Student: The target is a cyclic nucleotide-binding domain-containing protein from Micromonosporaceae: MFTTIEMLADQPFLAGLTEHQLGLLAPLTSRSMFHAGNRIFGQGTPAEQFWLITDGRVYLDAEVPGYDNFVLETLKPGAVLGWSWLFPPYRWHFGAVATSTTHTLTFNGPLVRALCQRDPALGFELSSRFLQVMGERLQSARSRLQDCQRAAGHRGDV

The starting binder is a nanobody: EVQLVESGGGVVQPGGSLRLSCAASGFSISGYAMYWYRQAAGIERELIASIFADFYQNYVDSVKGRFTISRDNSENTMYLQMNSLRAEDTGLYYCAAIDDDEVPLIFPPPDYWGQGTLVTVSS

How does it sit on the target?

Tutor: It has no reliable predicted placement. All structures and binding effects here are computed, not measured. Numbering runs sequentially along each chain, without an antibody scheme, and residues belong to the binder unless we say target.

Student: Does Y59N+E102V, in CDR2 and CDR3, strengthen binding?

Tutor: No, predicted binding gets weaker, so the starting design remains the current lead. Neither docks convincingly, leaving no contacts to explain the difference.

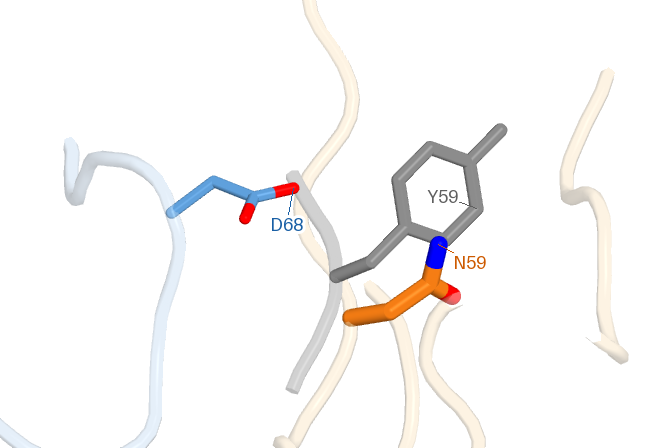
Y59N near target Asp68, with the old side chain gray, the new one orange and target residues blue. Each close-up shows one of several predicted models, with close polar atoms joined by dashes; a bond that most other predictions lack is treated as absent in the text.

Student: N58S shortens CDR2's Asn58, whose contacts are unknown. Is this candidate better, worse or tied?

Tutor: Far better in the prediction, and it becomes the current lead. The binder now has a credible pose, with Ser58 hydrogen-bonding to the backbone of target Asn69. A small polar side chain probably lets CDR2 approach that loop closely.

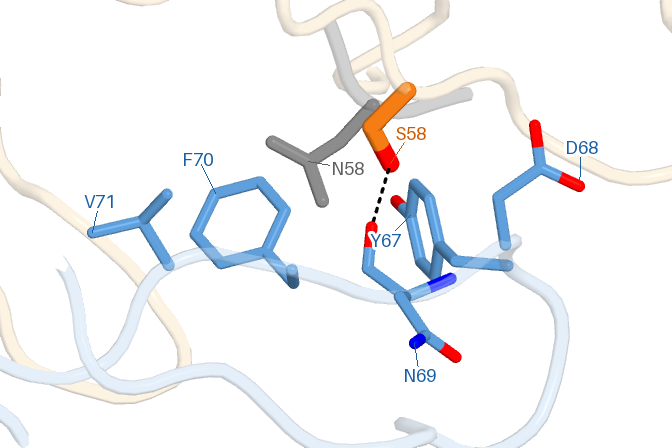
N58S beside target residues Tyr67 through Val71.

Student: CDR3's Val103 rests against target Glu73 and Arg144, and its backbone hydrogen-bonds to that arginine. Would V103E mature affinity?

Tutor: No, predicted affinity stays about flat, and valine is kept. Glu103 only grazes target Ser140 and Arg144, while Asp100 trades its salt bridge to target Arg57 for a backbone hydrogen bond. Valine's packing seems dispensable.

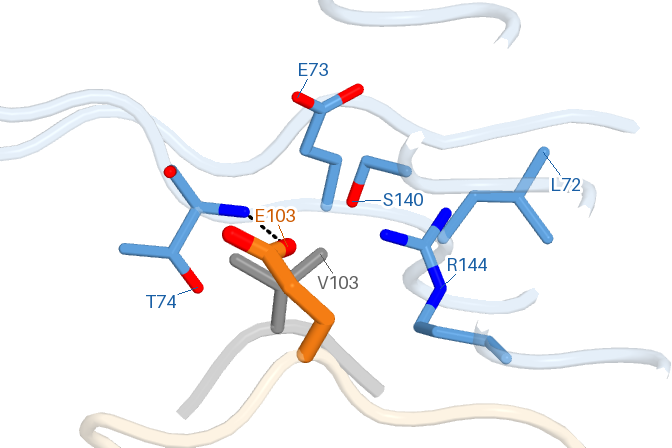
V103E with target Glu73, Ser140 and Arg144.

Student: In CDR2, Phe52 contacts target Tyr59, Phe70 and Val71. Tyr56 hydrogen-bonds to target Asp61 and touches target Asn69, Val71 and Val97. Can I order F52M+Y56P without losing binding?

Tutor: No, binding is predicted to drop sharply, with no dependable pose left. Two rings leave the target's strands, and proline may distort the loop, but neither mutation can be blamed alone.

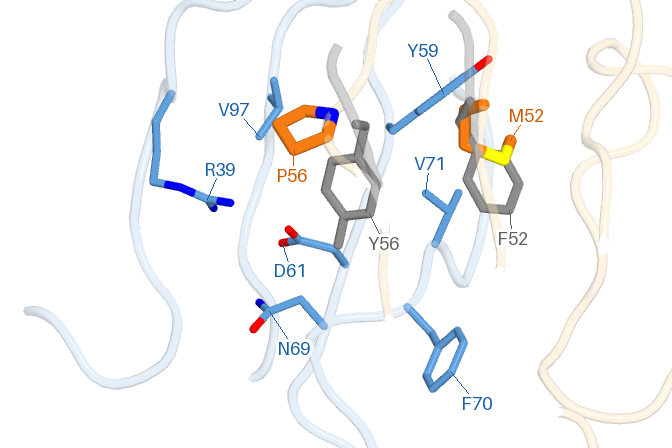
F52M+Y56P with target Tyr59, Asp61, Phe70 and Val71.

Student: S58R replaces the serine bonded to target Asn69. Is it expected to enhance or reduce affinity?

Tutor: To reduce it greatly. The binder no longer docks reliably, which suggests that arginine is too large for this site.

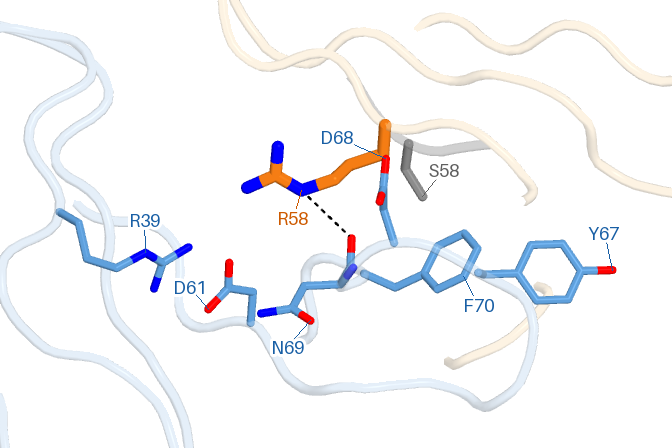
S58R near target Asp68, Asn69 and Phe70.

Student: CDR2's Phe55 lies against target Ala36, Gly37, Val97 and Thr99. Does F55V strengthen binding?

Tutor: No, modelled binding weakens. Valine keeps only target Ala36 and Gly37, and Phe52 loses target Phe70. Although hydrophobic, valine is probably too short to span the patch.

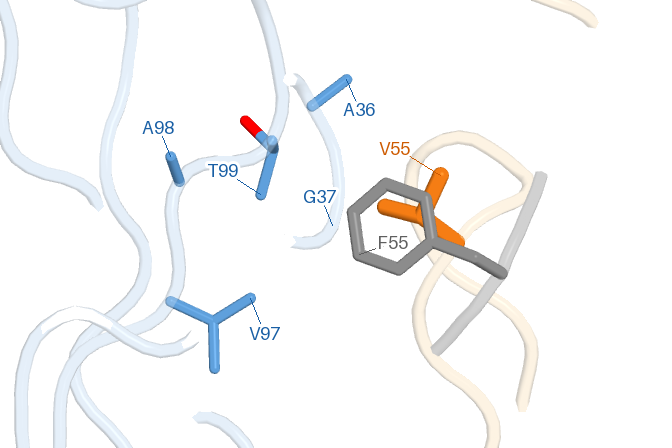
F55V with target Ala36, Gly37, Val97 and Thr99.

Student: CDR1's Tyr35 just brushes target Phe70, and CDR3's Pro108 has no consistent partner. How would you tag Y35H+P108L: better, worse or tie?

Tutor: Better, as computed, and both mutations enter the current lead. His35 remains peripheral, while Leu108 reaches Cys148 on the target's helix. Ser50 also gains packing against target Phe70, and Asp100 against target Tyr59. Leucine's hydrophobic contact is a plausible cause, though its effect isn't isolated.

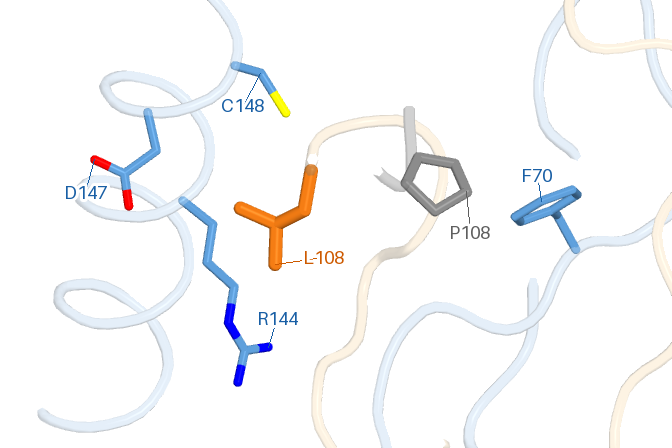
P108L with target Arg144, Asp147 and Cys148.

Student: Phe55 now covers target Gly37, Val97 and Thr99. Would F55N count as affinity-maturing?

Tutor: No, it severely erodes predicted affinity, and the placement becomes uncertain. Together with the valine result, this suggests that the patch favors both size and hydrophobicity.

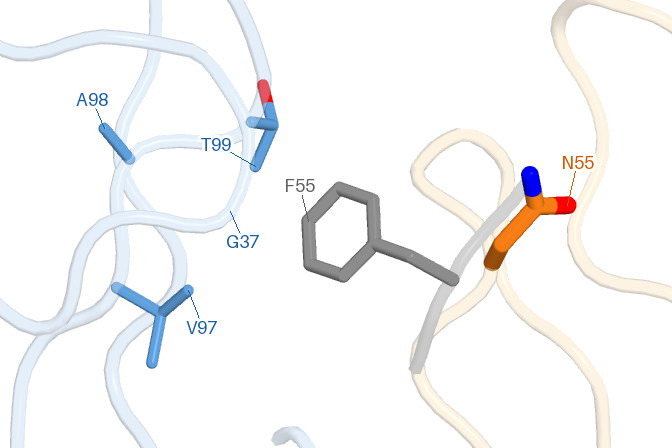
F55N laid onto the earlier pose, near target Gly37, Val97 and Thr99.

Student: In CDR3, Pro104 touches target Leu72 and Arg144, Leu105 skims target Phe70 and Val71, and Ile106 meets target Val64 and Phe70. Is P104H+L105F+I106V safe to order?

Tutor: Yes, predicted binding improves, making this the current lead. His104 contacts target Val71 and Leu72, forming a backbone-to-backbone hydrogen bond with the latter. Phe105 reaches target Ala141, and Val106 adds target Tyr67. Proline lacks a backbone NH, so replacing it may help the loop pair with the strand, but the mutations can't be credited separately. The gain comes despite Val103 losing some packing and binder Asp61 approaching the like-charged target Asp68.

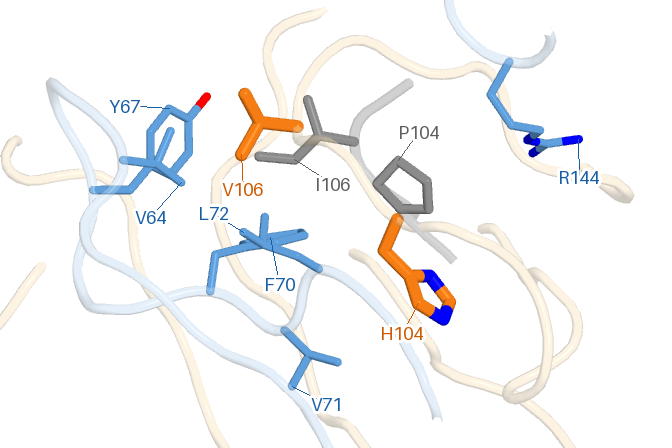
P104H+I106V with target Val64, Tyr67, Val71 and Leu72.

Student: Phe52 still sits against target Tyr59, Phe70 and Val71, and Val106 against target Val64, Tyr67 and Phe70. Should F52L+V106L enhance or reduce affinity?

Tutor: It is expected to reduce it. Leu106 keeps the same partners, but Leu52 misses target Phe70. Backbone hydrogen bonds also vanish from Ala53 to target Tyr59 and from His104 to target Leu72. Either change of shape might unsettle the loops.

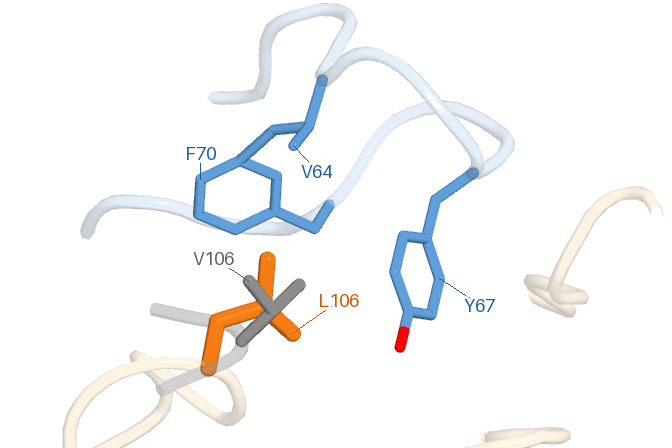
V106L among target Val64, Tyr67 and Phe70.

Student: CDR2's Gln57 hardly reaches target Asp68, while Leu108 leans on target Arg144 and Cys148. Does Q57N+L108E strengthen binding?

Tutor: No, computed binding gets weaker. Asn57 stays marginal. Glu108 forms a salt bridge with target Arg144 but leaves target Cys148, while Asp101 loses its bridge to target Lys76 and His104 its backbone bond. The new charge pair apparently can't repay those losses.

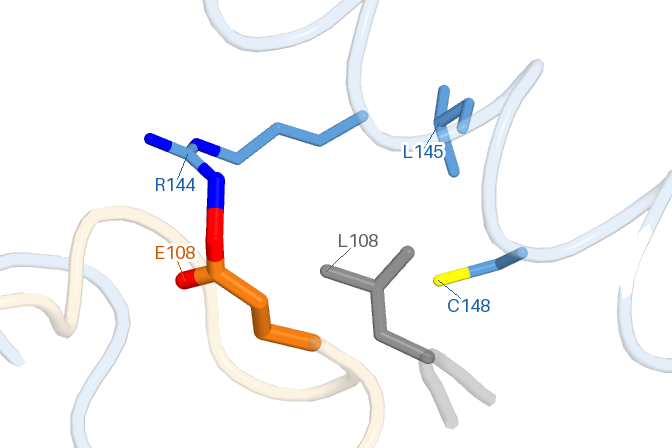
L108E beside target Arg144, Leu145 and Cys148.

Student: In CDR2, Ser50 and Phe52 both touch target Phe70, and binder Tyr59 bonds through its backbone to target Asp68. Better, worse or tie for S50G+F52Y+Y59N?

Tutor: Far worse, by prediction. Asn59 preserves the backbone bonding, but neither Gly50 nor Tyr52 holds target Phe70, and Tyr56 loses it too. Uncovering that ring may explain the combined effect.

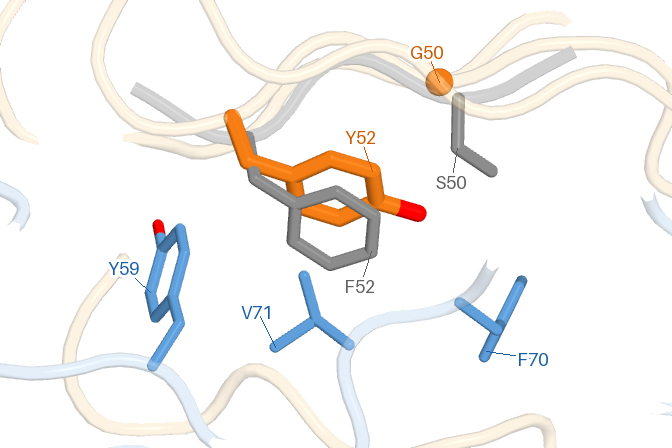
S50G+F52Y with target Tyr59, Phe70 and Val71.

Student: Phe105 contacts target Ala141. Would F105L mature affinity?

Tutor: No, modelled affinity erodes. Leu105 keeps that contact and even adds packing and a backbone bond to target Leu72, but His104 loses target Val71 and Val106 loses target Tyr67. Phenylalanine may help position its neighbors.

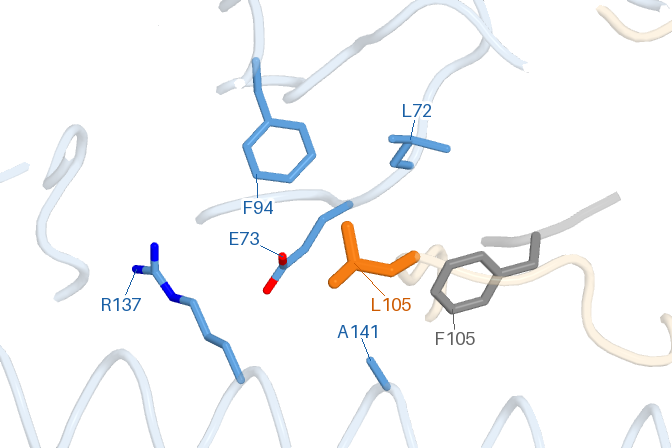
F105L near target Leu72 and Ala141, with the old binder laid onto the new pose.

Student: In CDR3, Ile98 grazes target Arg144, and Asp101 forms salt bridges with target Arg57 and Lys76. Can I order I98L+D101A without worry?

Tutor: No, expected binding drops. Leu98 makes no lasting contact, Ala101 loses both bridges, and Val106 slips from target Val64 and Tyr67. Removing a negative charge beside two positive ones is the likelier cause, though Leu98 could contribute.

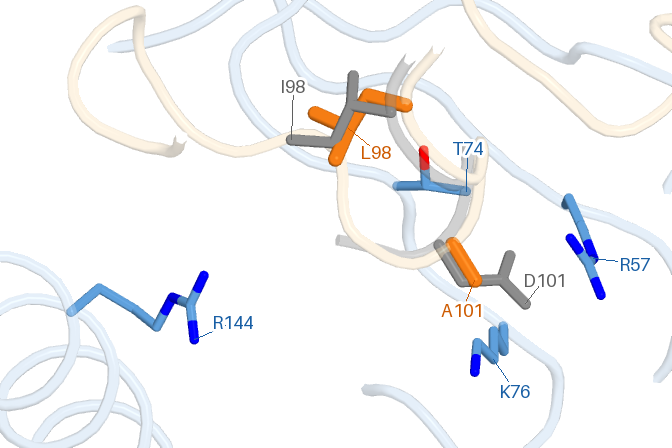
I98L+D101A with target Arg57, Lys76 and Arg144.

Student: CDR3's Phe107 lies on target Leu145 and Cys148. Is F107D enhancing or reducing?

Tutor: It is expected to reduce affinity. Asp107 only brushes target Cys148, and Asp101's bridge to target Lys76 is among the losses elsewhere. A short, charged side chain seems poorly suited to this hydrophobic helix face.

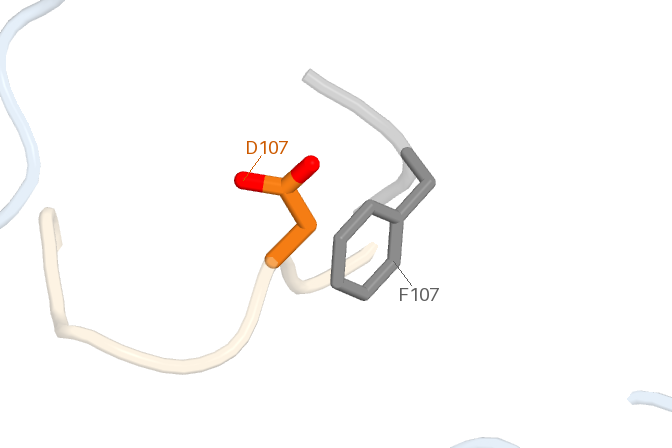
F107D, with the old binder laid onto the new pose and no target residue close enough to draw.

Student: His104 touches target Val71 and pairs with the backbone of target Leu72. Does H104D strengthen binding?

Tutor: No, predicted binding weakens. Asp104 gives up those contacts for a salt bridge with target Arg144. This single mutation suggests that holding the strand is worth more than that charge pair.

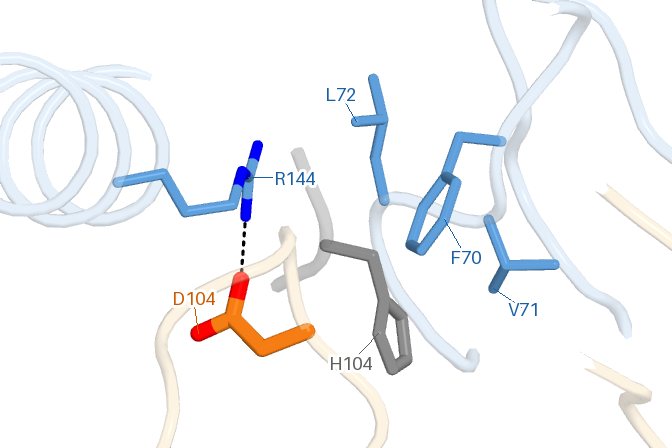
H104D with target Val71, Leu72 and Arg144.

Student: Ser58 holds target Asn69 and Phe70, His104 the strand, and Phe107 the helix. What tag does S58G+H104N+F107R get?

Tutor: Far worse, as modelled. Gly58 bonds through the backbone to target Tyr67 instead, Asn104 retains the bond to target Leu72, and Arg107 leaves the helix for target Phe70. Leu47 and Ser50 lose that ring. The damage probably reflects several disturbed sites.

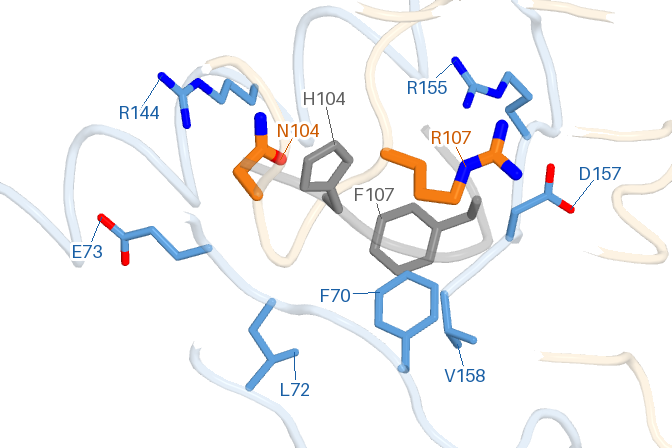
H104N+F107R with target Phe70, Leu72 and Arg144.

Student: CDR2's Ala53 nestles against target Tyr59 with a backbone hydrogen bond, Ser58 bonds to target Asn69, and Val103 touches target Arg144. Would A53W+S58L+V103S mature affinity?

Tutor: No, predicted affinity falls steeply, and this candidate has no trustworthy pose. Crowding at positions 53 and 58 is plausible, but there are no contacts to confirm it.

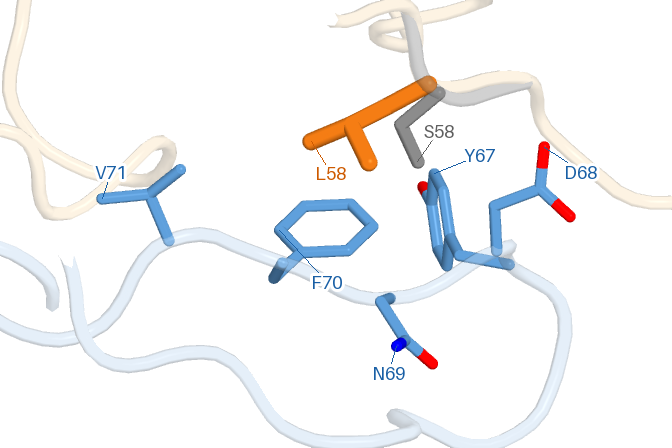
S58L beside target residues Tyr67 through Val71.

Student: Which design comes out best overall?

Tutor: The current lead, carrying Y35H+N58S+P104H+L105F+I106V+P108L. It has a confidently modelled interface and is predicted to bind far better than the start.

Its sequence is: EVQLVESGGGVVQPGGSLRLSCAASGFSISGYAMHWYRQAAGIERELIASIFADFYQSYVDSVKGRFTISRDNSENTMYLQMNSLRAEDTGLYYCAAIDDDEVHFVFLPPDYWGQGTLVTVSS

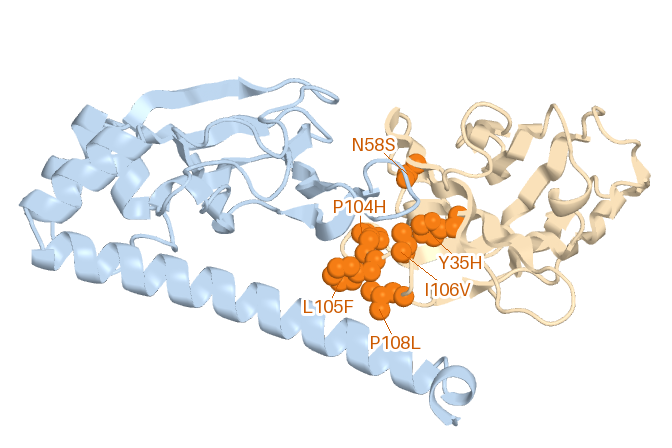
The final complex, with the target pale blue, the binder pale orange and side chains that differ from the start as orange spheres.

Student: So what does this target want from a binder?

Tutor: In CDR2, the predictions favor a small hydrogen-bonding serine at 58, the clearest single gain. Aromatic Phe52, Phe55 and Tyr56 cover the target's strands, with the evidence most direct for Phe55. Target Phe70 appears central, surrounded by binder Leu47, Ser50, Phe52, Tyr56, Ser58 and Val106.

In CDR3, they favor acidic Asp100 and Asp101 facing the target's Arg57 and Lys76 patch, His104 paired with the backbone of target Leu72, and hydrophobic Phe105, Phe107 and Leu108 along the target's helix. Position 103 appears more tolerant.

They disfavor bulk at 58, smaller replacements for the phenylalanines, and trading packing at 104 or 108 for a salt bridge to target Arg144, which already pairs with binder Glu102.